The nanobody described here covers a patch of a DUF3842 family protein from Eubacteriales, where helices bearing charged and hydrophobic side chains lie beside several loops, one of them rich in glycine. The target sequence may be a single domain of the protein. All structures and binding effects below are inferred by computation, and none has been observed in an experiment.

Target: MRILLIDGQGGRMGKELCARILSRFPGVDLVCVGTNSMATAVMLKGGATAAATGENAICVCAKEADLIVGPIGIVIADSMLGEITPAMALAVAQSRAKKILLPTNRCNHLVAGIRDQTISVLLDDALEKMERLINDAGTCS

Starting nanobody: QVQLVESGGGLVQAGGSLRLSCAASGFTVSGEYAYWYRQAPGKEREWVAAIFEDDDDTEYADSVKGRFTISRDNAKNTVYLQMNSLKPEDTAVYYCYVDNGRDYWGQGTQVTVSA

The two are predicted to dock like this:
């Protein structure tokens, strides 16, 4: 299972998520892509070893991923103050990967059915969902 | 009341210096991720400098390395950008951004560098 983690702007959420993924699922195939070079550098601080930056990297990696994780803005064109290009959003949305999307306030949208949550609660829930997907792939046979 | 307020922008000749300030209220900047971004007319907003948990842990865009310095004064709850050897291509609106698990953006301050 290949996991694609996308983050933008300052990259702090992506760093924290990267560190938790690698701790929880050691040896997992994780690729981290920043929408800008700062986000990539910050995710590297979280332990990422396969990382890239930019639109083409997102477009290529989205085709190969089994799971895409990131803020909900990665499927919303022009989100994150324009860091998510239409091509990026389209590539993520049209990918066959399952998506785990964190509803952060950086997307300038309200998500119905969601109470205001700390980033730590959102990260924990994301990890729980990843574990279910990983375990379900192992139990279908 | 939670906000970030930038100040210190203005008009300066090429080769000059400016110091931008970003004062936070309603939350603390100590130990948090703080950044300066800029946006020139007709261009996308781009990061310029970052300071992380430790005051010594900083990063810079290649275009500003050696000319710009990010710092913070935790007692004043303020983040700074010292800009030296300014060039006309540094002309932009400069934005302060802090990530403490939530995203806070300032209103921006204009920096104009004339030839």
């Amino acid at each position: 299972m290949r996991i694609l983690l996308i983050d933008g702007q300052g990259g702090r959420m992506g760093k924290e998520l990267c560190a938790r993924i690698l701790s929880r699922f050691p040896g997992v195939d994780l690729v981290c892509v920043g929408t800008n070079s700062m986000a990539t550098a910050v995710m590297l601080k979280g332990g990422a070893t396969a990382a890239a930056t930019g639109e083409n990297a997102i477009c290529v990696c989205a085709k190969e991923a089994d799971l895409i994780v990131g803020p909900i803005g990665i499927v919303i064109a022009d989100s994150m103050l324009g860091e998510i290009t239409p091509a990026m959003a389209l590539a993520v949305a049209q990918s066959r990967a399952k998506k785990i999307l964190l509803p952060t306030n950086r997307c300038n949208h309200l998500v119905a059915g969601i109470r205001d949550q700390t980033i730590s609660v959102l990260l924990d829930d994301a990890l729980e969902k990843m574990e279910r997907l990983i375990n379900d792939a192992g139990t279908c046979s | 009341q939670v906000q970030l307020v930038e100040s210190g922008g203005g008009l300066v000749q090429a080769g000059g210096s400016l110091r931008l300030s970003c004062a936070a209220s309603g939350f603390t900047v100590s130990g948090e991720y703080a950044y300066w971004y800029r946006q020139a007319p007709g261009k996308e907003r781009e990061w310029v400098a970052a300071i992380f948990e430790d005051d010594d842990d900083t990063e810079y865009a290649d275009s500003v390395k050696g000319r710009f310095t990010i710092s913070r004064d935790n007692a004043k709850n303020t983040v700074y950008l010292q800009m030296n050897s300014l060039k006309p291509e540094d002309t932009a609106v400069y934005y302060c951004y802090v990530d403490n698990g939530r995203d806070y953006w300032g209103q921006g301050t204009q920096v104009t560098v004339s030839a």

Residues are numbered sequentially along each chain, not by an antibody numbering scheme. Each trial makes a change in the parent, meaning the best design so far, and is compared with it.

## Trial 1: E32D

Q: The binder's E32, in CDR1, forms a salt bridge with the target's R12. What happens when E32D keeps the charge but shortens the side chain?

A: Predicted affinity decreases sharply, and the starting design remains the parent. The variant cannot be placed on the target with confidence, so there are no contacts to explain the result. In particular, it does not establish that aspartate is too short to reach R12.

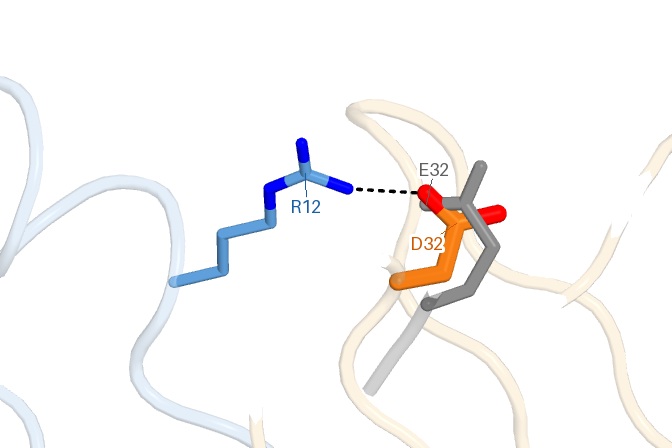
E32D is shown near the target's R12, with the old side chain in gray, the new one in orange and target residues in blue. These views use one predicted model apiece and draw its polar contacts as dashes; only those that persist from model to model count as bonds in the text.

## Trial 2: E59L

Q: In CDR2, the binder's E59 rests against the target's M38. How does the design fare with E59L, which replaces the acid with a hydrophobic side chain?

A: It is a better predicted binder and becomes the parent. L59 still lies against M38, while the binder's framework residue R45 loses its contact with the target's L81. Methionine offers a carboxylate no charged partner, so leucine probably suits this spot because it can cover the nonpolar surface without the cost of stripping water from a charge.

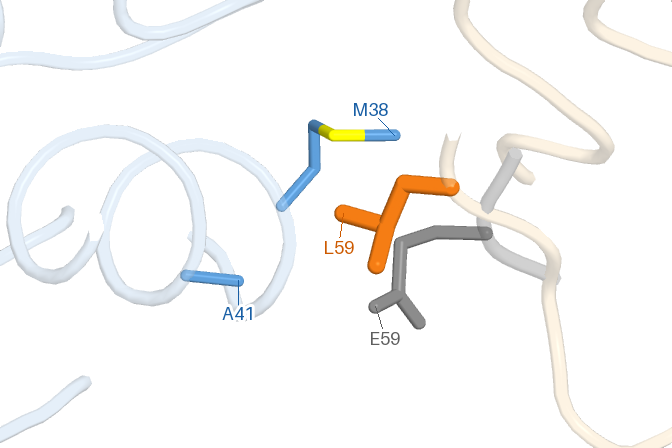
E59L is shown with the target's M38 and A41.

## Trial 3: E32D

Q: In the parent that now carries L59, the binder's E32 still pairs with the target's R12. What does E32D do in this setting?

A: This time the change is predicted to be advantageous, and it is carried forward alongside L59. D32 keeps the salt bridge with R12. Elsewhere, the binder's R45 regains contact with the target's L81, hydrogen bonds to its backbone and forms a salt bridge with the target's E83. The binder's E53 loses its salt bridge with the target's K15.

The shorter acid may let the nanobody settle in a slightly different position that benefits R45. Since the same change has the opposite outcome in trial 1, its value appears to depend on the rest of the binder.

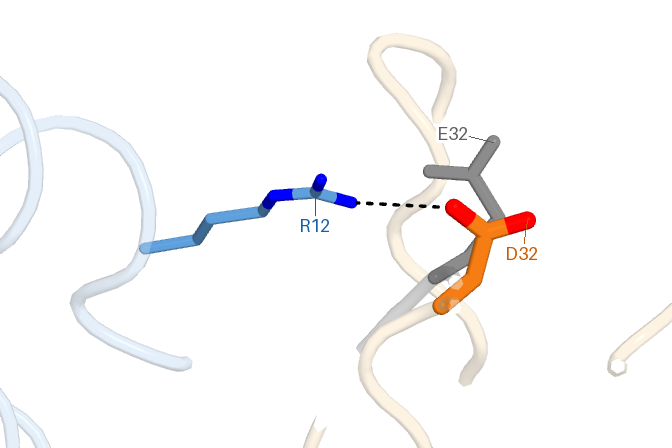
E32D is shown in the L59 parent with the target's R12.

## Trial 4: N100F

Q: The binder's N100, in CDR3, only grazes the target's R12. What comes of placing an aromatic ring there with N100F?

A: The variant comes out far behind in the prediction. F100 finds no lasting contact with the target. The binder's R45 loses its bonds to the L81 backbone and E83, and its W47 leaves the target's Q9, although the binder's Y37 and W47 gain hydrogen bonds to the target's Q9 backbone and S37, respectively. A bulky hydrophobic group may disturb CDR3 and shift the binder while adding no useful packing.

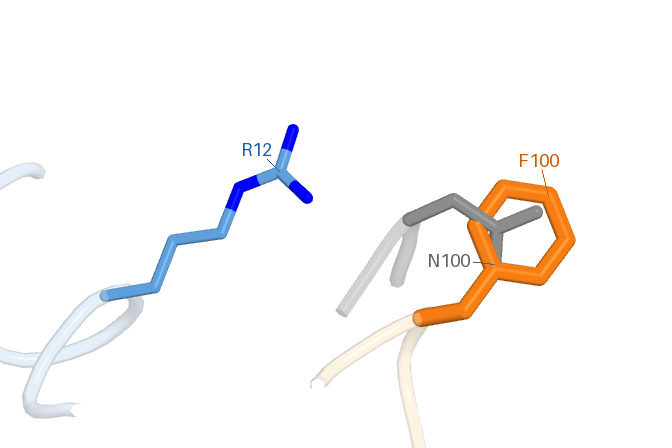
N100F is shown with the target's R12.

## Trial 5: G101D

Q: Next along CDR3, the binder's G101 lightly brushes the target's R12 and I119. How does G101D, which adds an acidic side chain, affect the design?

A: The change is predicted to be highly damaging. D101 does make contacts, lying against the target's T118 and hydrogen bonding to the backbone of I119. The binder's Y37 and E53 also regain their bonds to the target's Q9 backbone and K15. However, R45 again loses its polar links to L81 and E83, and W47 leaves Q9. Glycine permits backbone shapes that other residues resist, and the loop may need that freedom more than it needs new contacts.

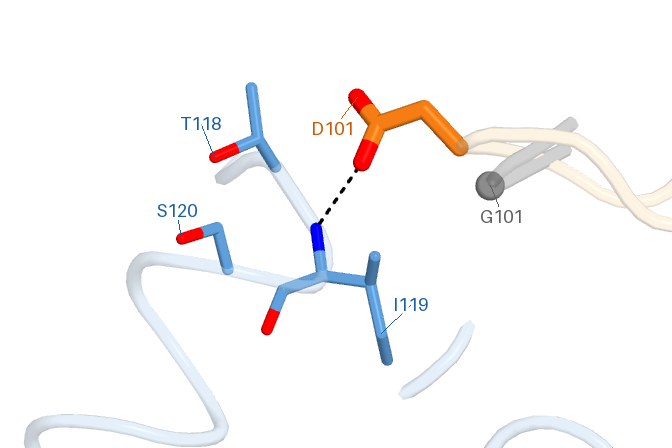
G101D is shown with the target's T118, I119 and S120.

## Trial 6: Y33Q

Q: The binder's Y33, in CDR1, lies against the target's R12 and K15 and hydrogen bonds to K15. What is the effect of Y33Q, which gives up the ring but can still form hydrogen bonds?

A: This is a much poorer predicted binder. No reliable bound arrangement emerges, so its contacts cannot be read. Arginine and lysine have long hydrocarbon stems that pack well against a flat ring, and a flexible amide is probably an inadequate substitute for that surface.

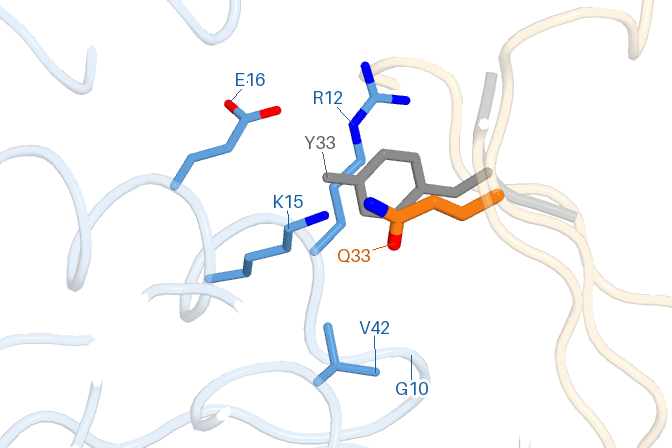
Y33Q is shown with the target's G10, R12, K15, E16 and V42.

## Trial 7: Y33W

Q: Y33W puts a larger aromatic group where the binder's tyrosine meets the target's R12 and K15. How does it compare with the parent?

A: Predicted affinity decreases substantially. W33 still contacts R12 and K15 and also reaches the target's V42, but it makes no hydrogen bond to K15. The binder's R45 loses its bonds to the L81 backbone and E83, and W47 loses its hydrogen bond to E83. The larger ring may fit only by nudging the nanobody out of position, at the expense of these framework contacts.

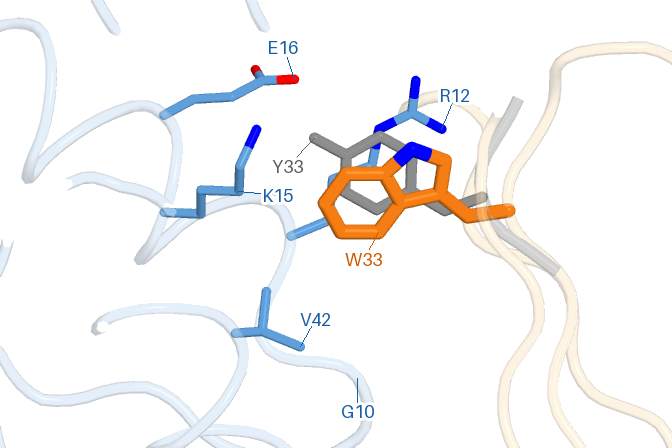
Y33W is shown with the target's G10, R12, K15, E16 and V42.

## Trial 8: R102Y

Q: In the parent, the binder's CDR3 residue R102 makes only glancing contact with the target's N105. What follows when R102Y exchanges its positive charge for an aromatic ring?

A: The change is predicted to be tolerated, with no clear gain, so the parent keeps R102. Y102 has no consistent contact with the target. Although R102 pairs with the target's D116 in the starting design, that salt bridge is already absent in the parent, which probably leaves little to lose here.

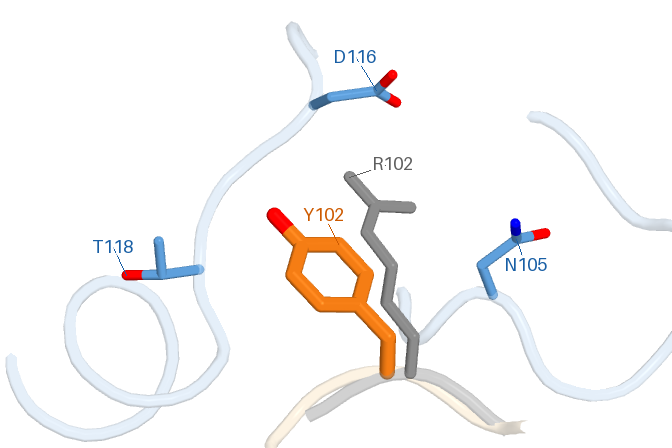
R102Y is shown with the target's N105, D116 and T118.

## Trial 9: Y33E

Q: The binder's Y33 packs against the target's R12 and K15, both positively charged. What does an acid do in its place, with Y33E?

A: The design falls far behind the parent in the prediction. As with glutamine, no dependable binding position is found. Opposite charges might seem a natural match, but the result suggests that attraction cannot replace the ring's packing. The target's acidic E16 is also nearby and may make another negative charge less welcome.

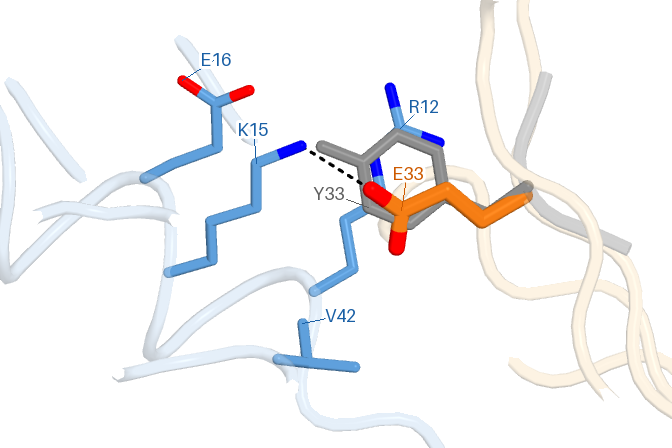
Y33E is shown with the target's R12, K15, E16 and V42.

## Trial 10: Y33F

Q: Y33F removes only the hydroxyl from the binder's tyrosine, which contacts the target's R12 and hydrogen bonds to K15. What happens to the design?

A: Predicted affinity is essentially unchanged, and Y33 stays in the parent. F33 lies against both R12 and K15 without the hydrogen bond, and the binder's R45 loses its bond to the L81 backbone. Taken together, the variants at this position suggest that a ring of this size is what matters, while the hydroxyl is dispensable.

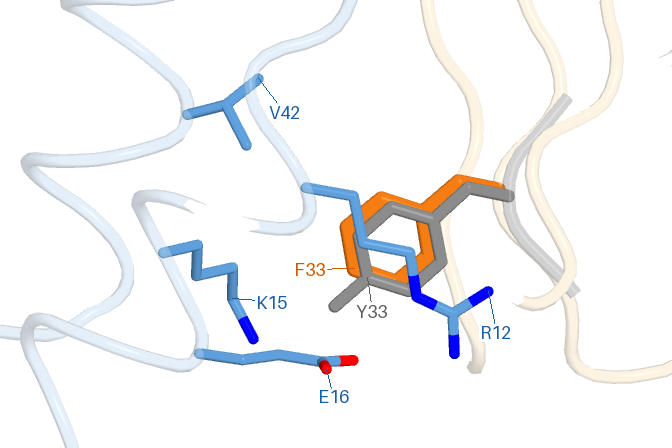
Y33F is shown with the target's R12, K15, E16 and V42.

## Trial 11: L59I

Q: In the current parent, the binder's L59 sits against the target's M38, A41, V42 and K45. How does L59I, which moves the side chain's branch point, compare?

A: The two come out about level in the prediction, and L59 is retained. I59 touches the same target residues. This helical patch seems to favor a medium-sized hydrophobic side chain without distinguishing between these two shapes.

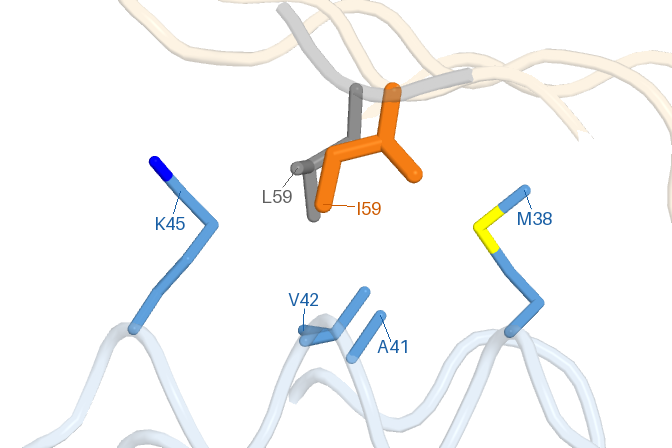
L59I is shown with the target's M38, A41, V42 and K45.

## Trial 12: R102H

Q: The binder's R102 just skims the target's N105. What results from R102H, which introduces a shorter, mostly uncharged side chain?

A: The variant is neither a better nor a poorer predicted binder to any clear degree, and the parent stands. H102 makes similarly faint contact with N105. With arginine, tyrosine and histidine all faring alike, this position probably lies at the margin of the interface.

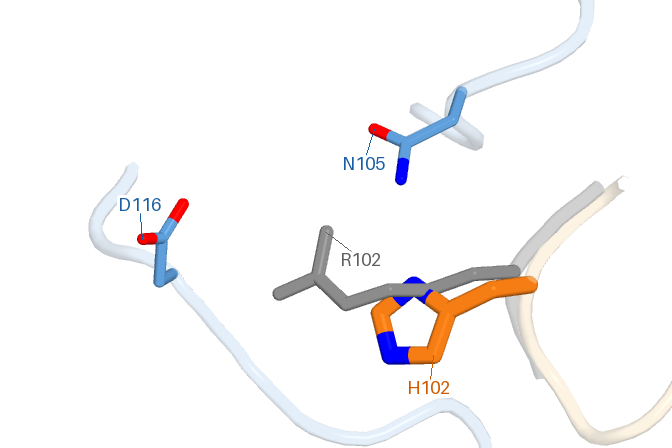
R102H is shown with the target's N105 and D116.

## Trial 13: D103G

Q: The binder's D103, in CDR3, rests against the target's R106. What is the outcome when D103G removes the side chain?

A: Predicted affinity decreases, so the change is not kept. G103 makes a backbone hydrogen bond to the target's N105 but no longer packs against R106. The binder's Y37 and Y97 gain contacts with the target's Q9, and W47 bonds to the target's S37, while R45 loses its hold on both L81 and E83. Removing a negative charge beside R106 probably contributes to the loss, and glycine may also loosen the loop.

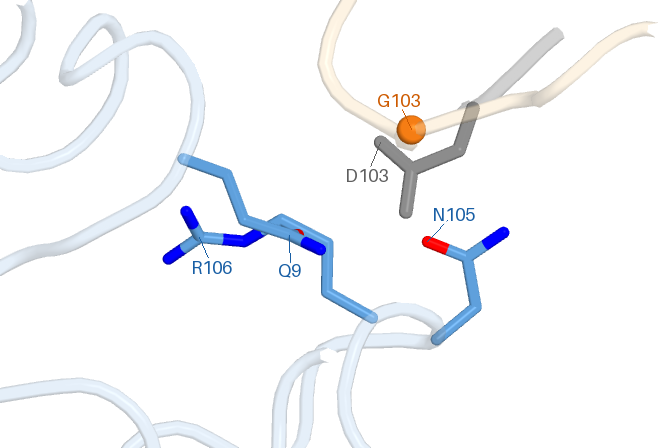
D103G is shown with the target's Q9, N105 and R106.

## Trial 14: D103Y

Q: D103Y places a large aromatic side chain where the binder's aspartate meets the target's R106. How does this version fare?

A: It is predicted to be severely damaging. Y103 both packs against R106 and hydrogen bonds to it, and the backbone of the binder's T58 gains a bond to the target's K45. Yet the binder's R45 again parts from L81 and E83. Along with the glycine result, this suggests that contact with R106 is not enough, and that a compact acid better supports the parent's overall fit.

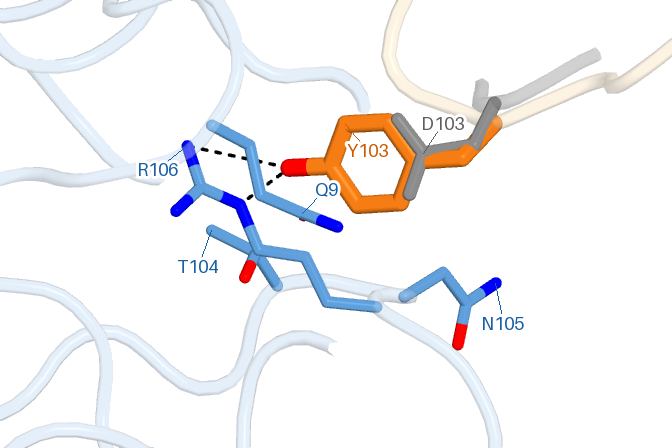
D103Y is shown with the target's Q9, T104, N105 and R106.

## Trial 15: N100L

Q: The binder's N100 has only slight contact with the target's R12. What happens with N100L, which is similar in size but nonpolar?

A: The result is a far poorer predicted binder, and the parent keeps N100. L100 hardly reaches R12 either. The binder's Y37 and E53 regain their bonds to the Q9 backbone and K15, but R45 loses its polar links to L81 and E83, and W47 leaves Q9. Because both leucine and phenylalanine fare badly, asparagine's polar group may help shape CDR3, although the local target contacts do not explain the loss.

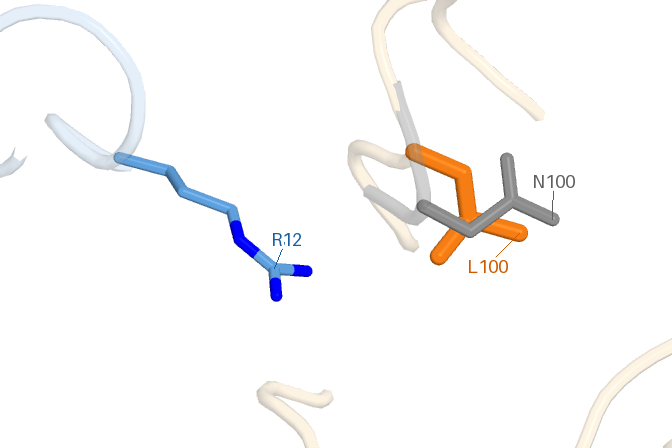
N100L is shown with the target's R12.

## The resulting design

The best design overall is the one from trial 3, carrying E32D+E59L. It is a far better predicted binder than the starting nanobody, and its modelled interface is moderately confident.

Final nanobody: QVQLVESGGGLVQAGGSLRLSCAASGFTVSGDYAYWYRQAPGKEREWVAAIFEDDDDTLYADSVKGRFTISRDNAKNTVYLQMNSLKPEDTAVYYCYVDNGRDYWGQGTQVTVSA

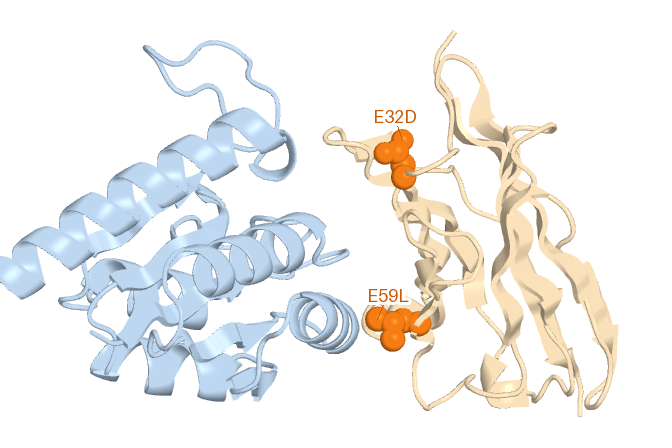
The whole final complex is shown with the target in pale blue, the binder in pale orange and the side chains that differ from the start as orange spheres.

## What this target wants from a binder

Against the target's R12 and K15, the predictions favor tyrosine or phenylalanine at binder position 33, with an acid beside it at 32. Aspartate is preferred at 32 only in the design that already has L59. Over the target's M38, A41, V42 and K45, they favor leucine or isoleucine at position 59, and beside the target's R106, aspartate at 103.

The modelled interface also rests on binder residues that no trial changes, so their preferences are untested. Y35 contacts the target's G10 and M38, F52 covers V42 and K45, D57 pairs with K45, and D99 engages R12 and R106. In the framework, W47 and W105 pack around the target's Q9, and R45 holds L81 and E83. Loss of that R45 salt bridge with E83 accompanies many of the predicted setbacks, though it is not shown to cause them.

The predictions favor keeping N100 and G101 despite their slight contact with the target, while position 102 accepts varied side chains. They argue against glutamine, glutamate or tryptophan at 33, leucine or phenylalanine at 100, aspartate at 101, and glycine or tyrosine at 103. On this surface, a new local contact is repeatedly predicted to be a poor trade when the fit elsewhere is disturbed.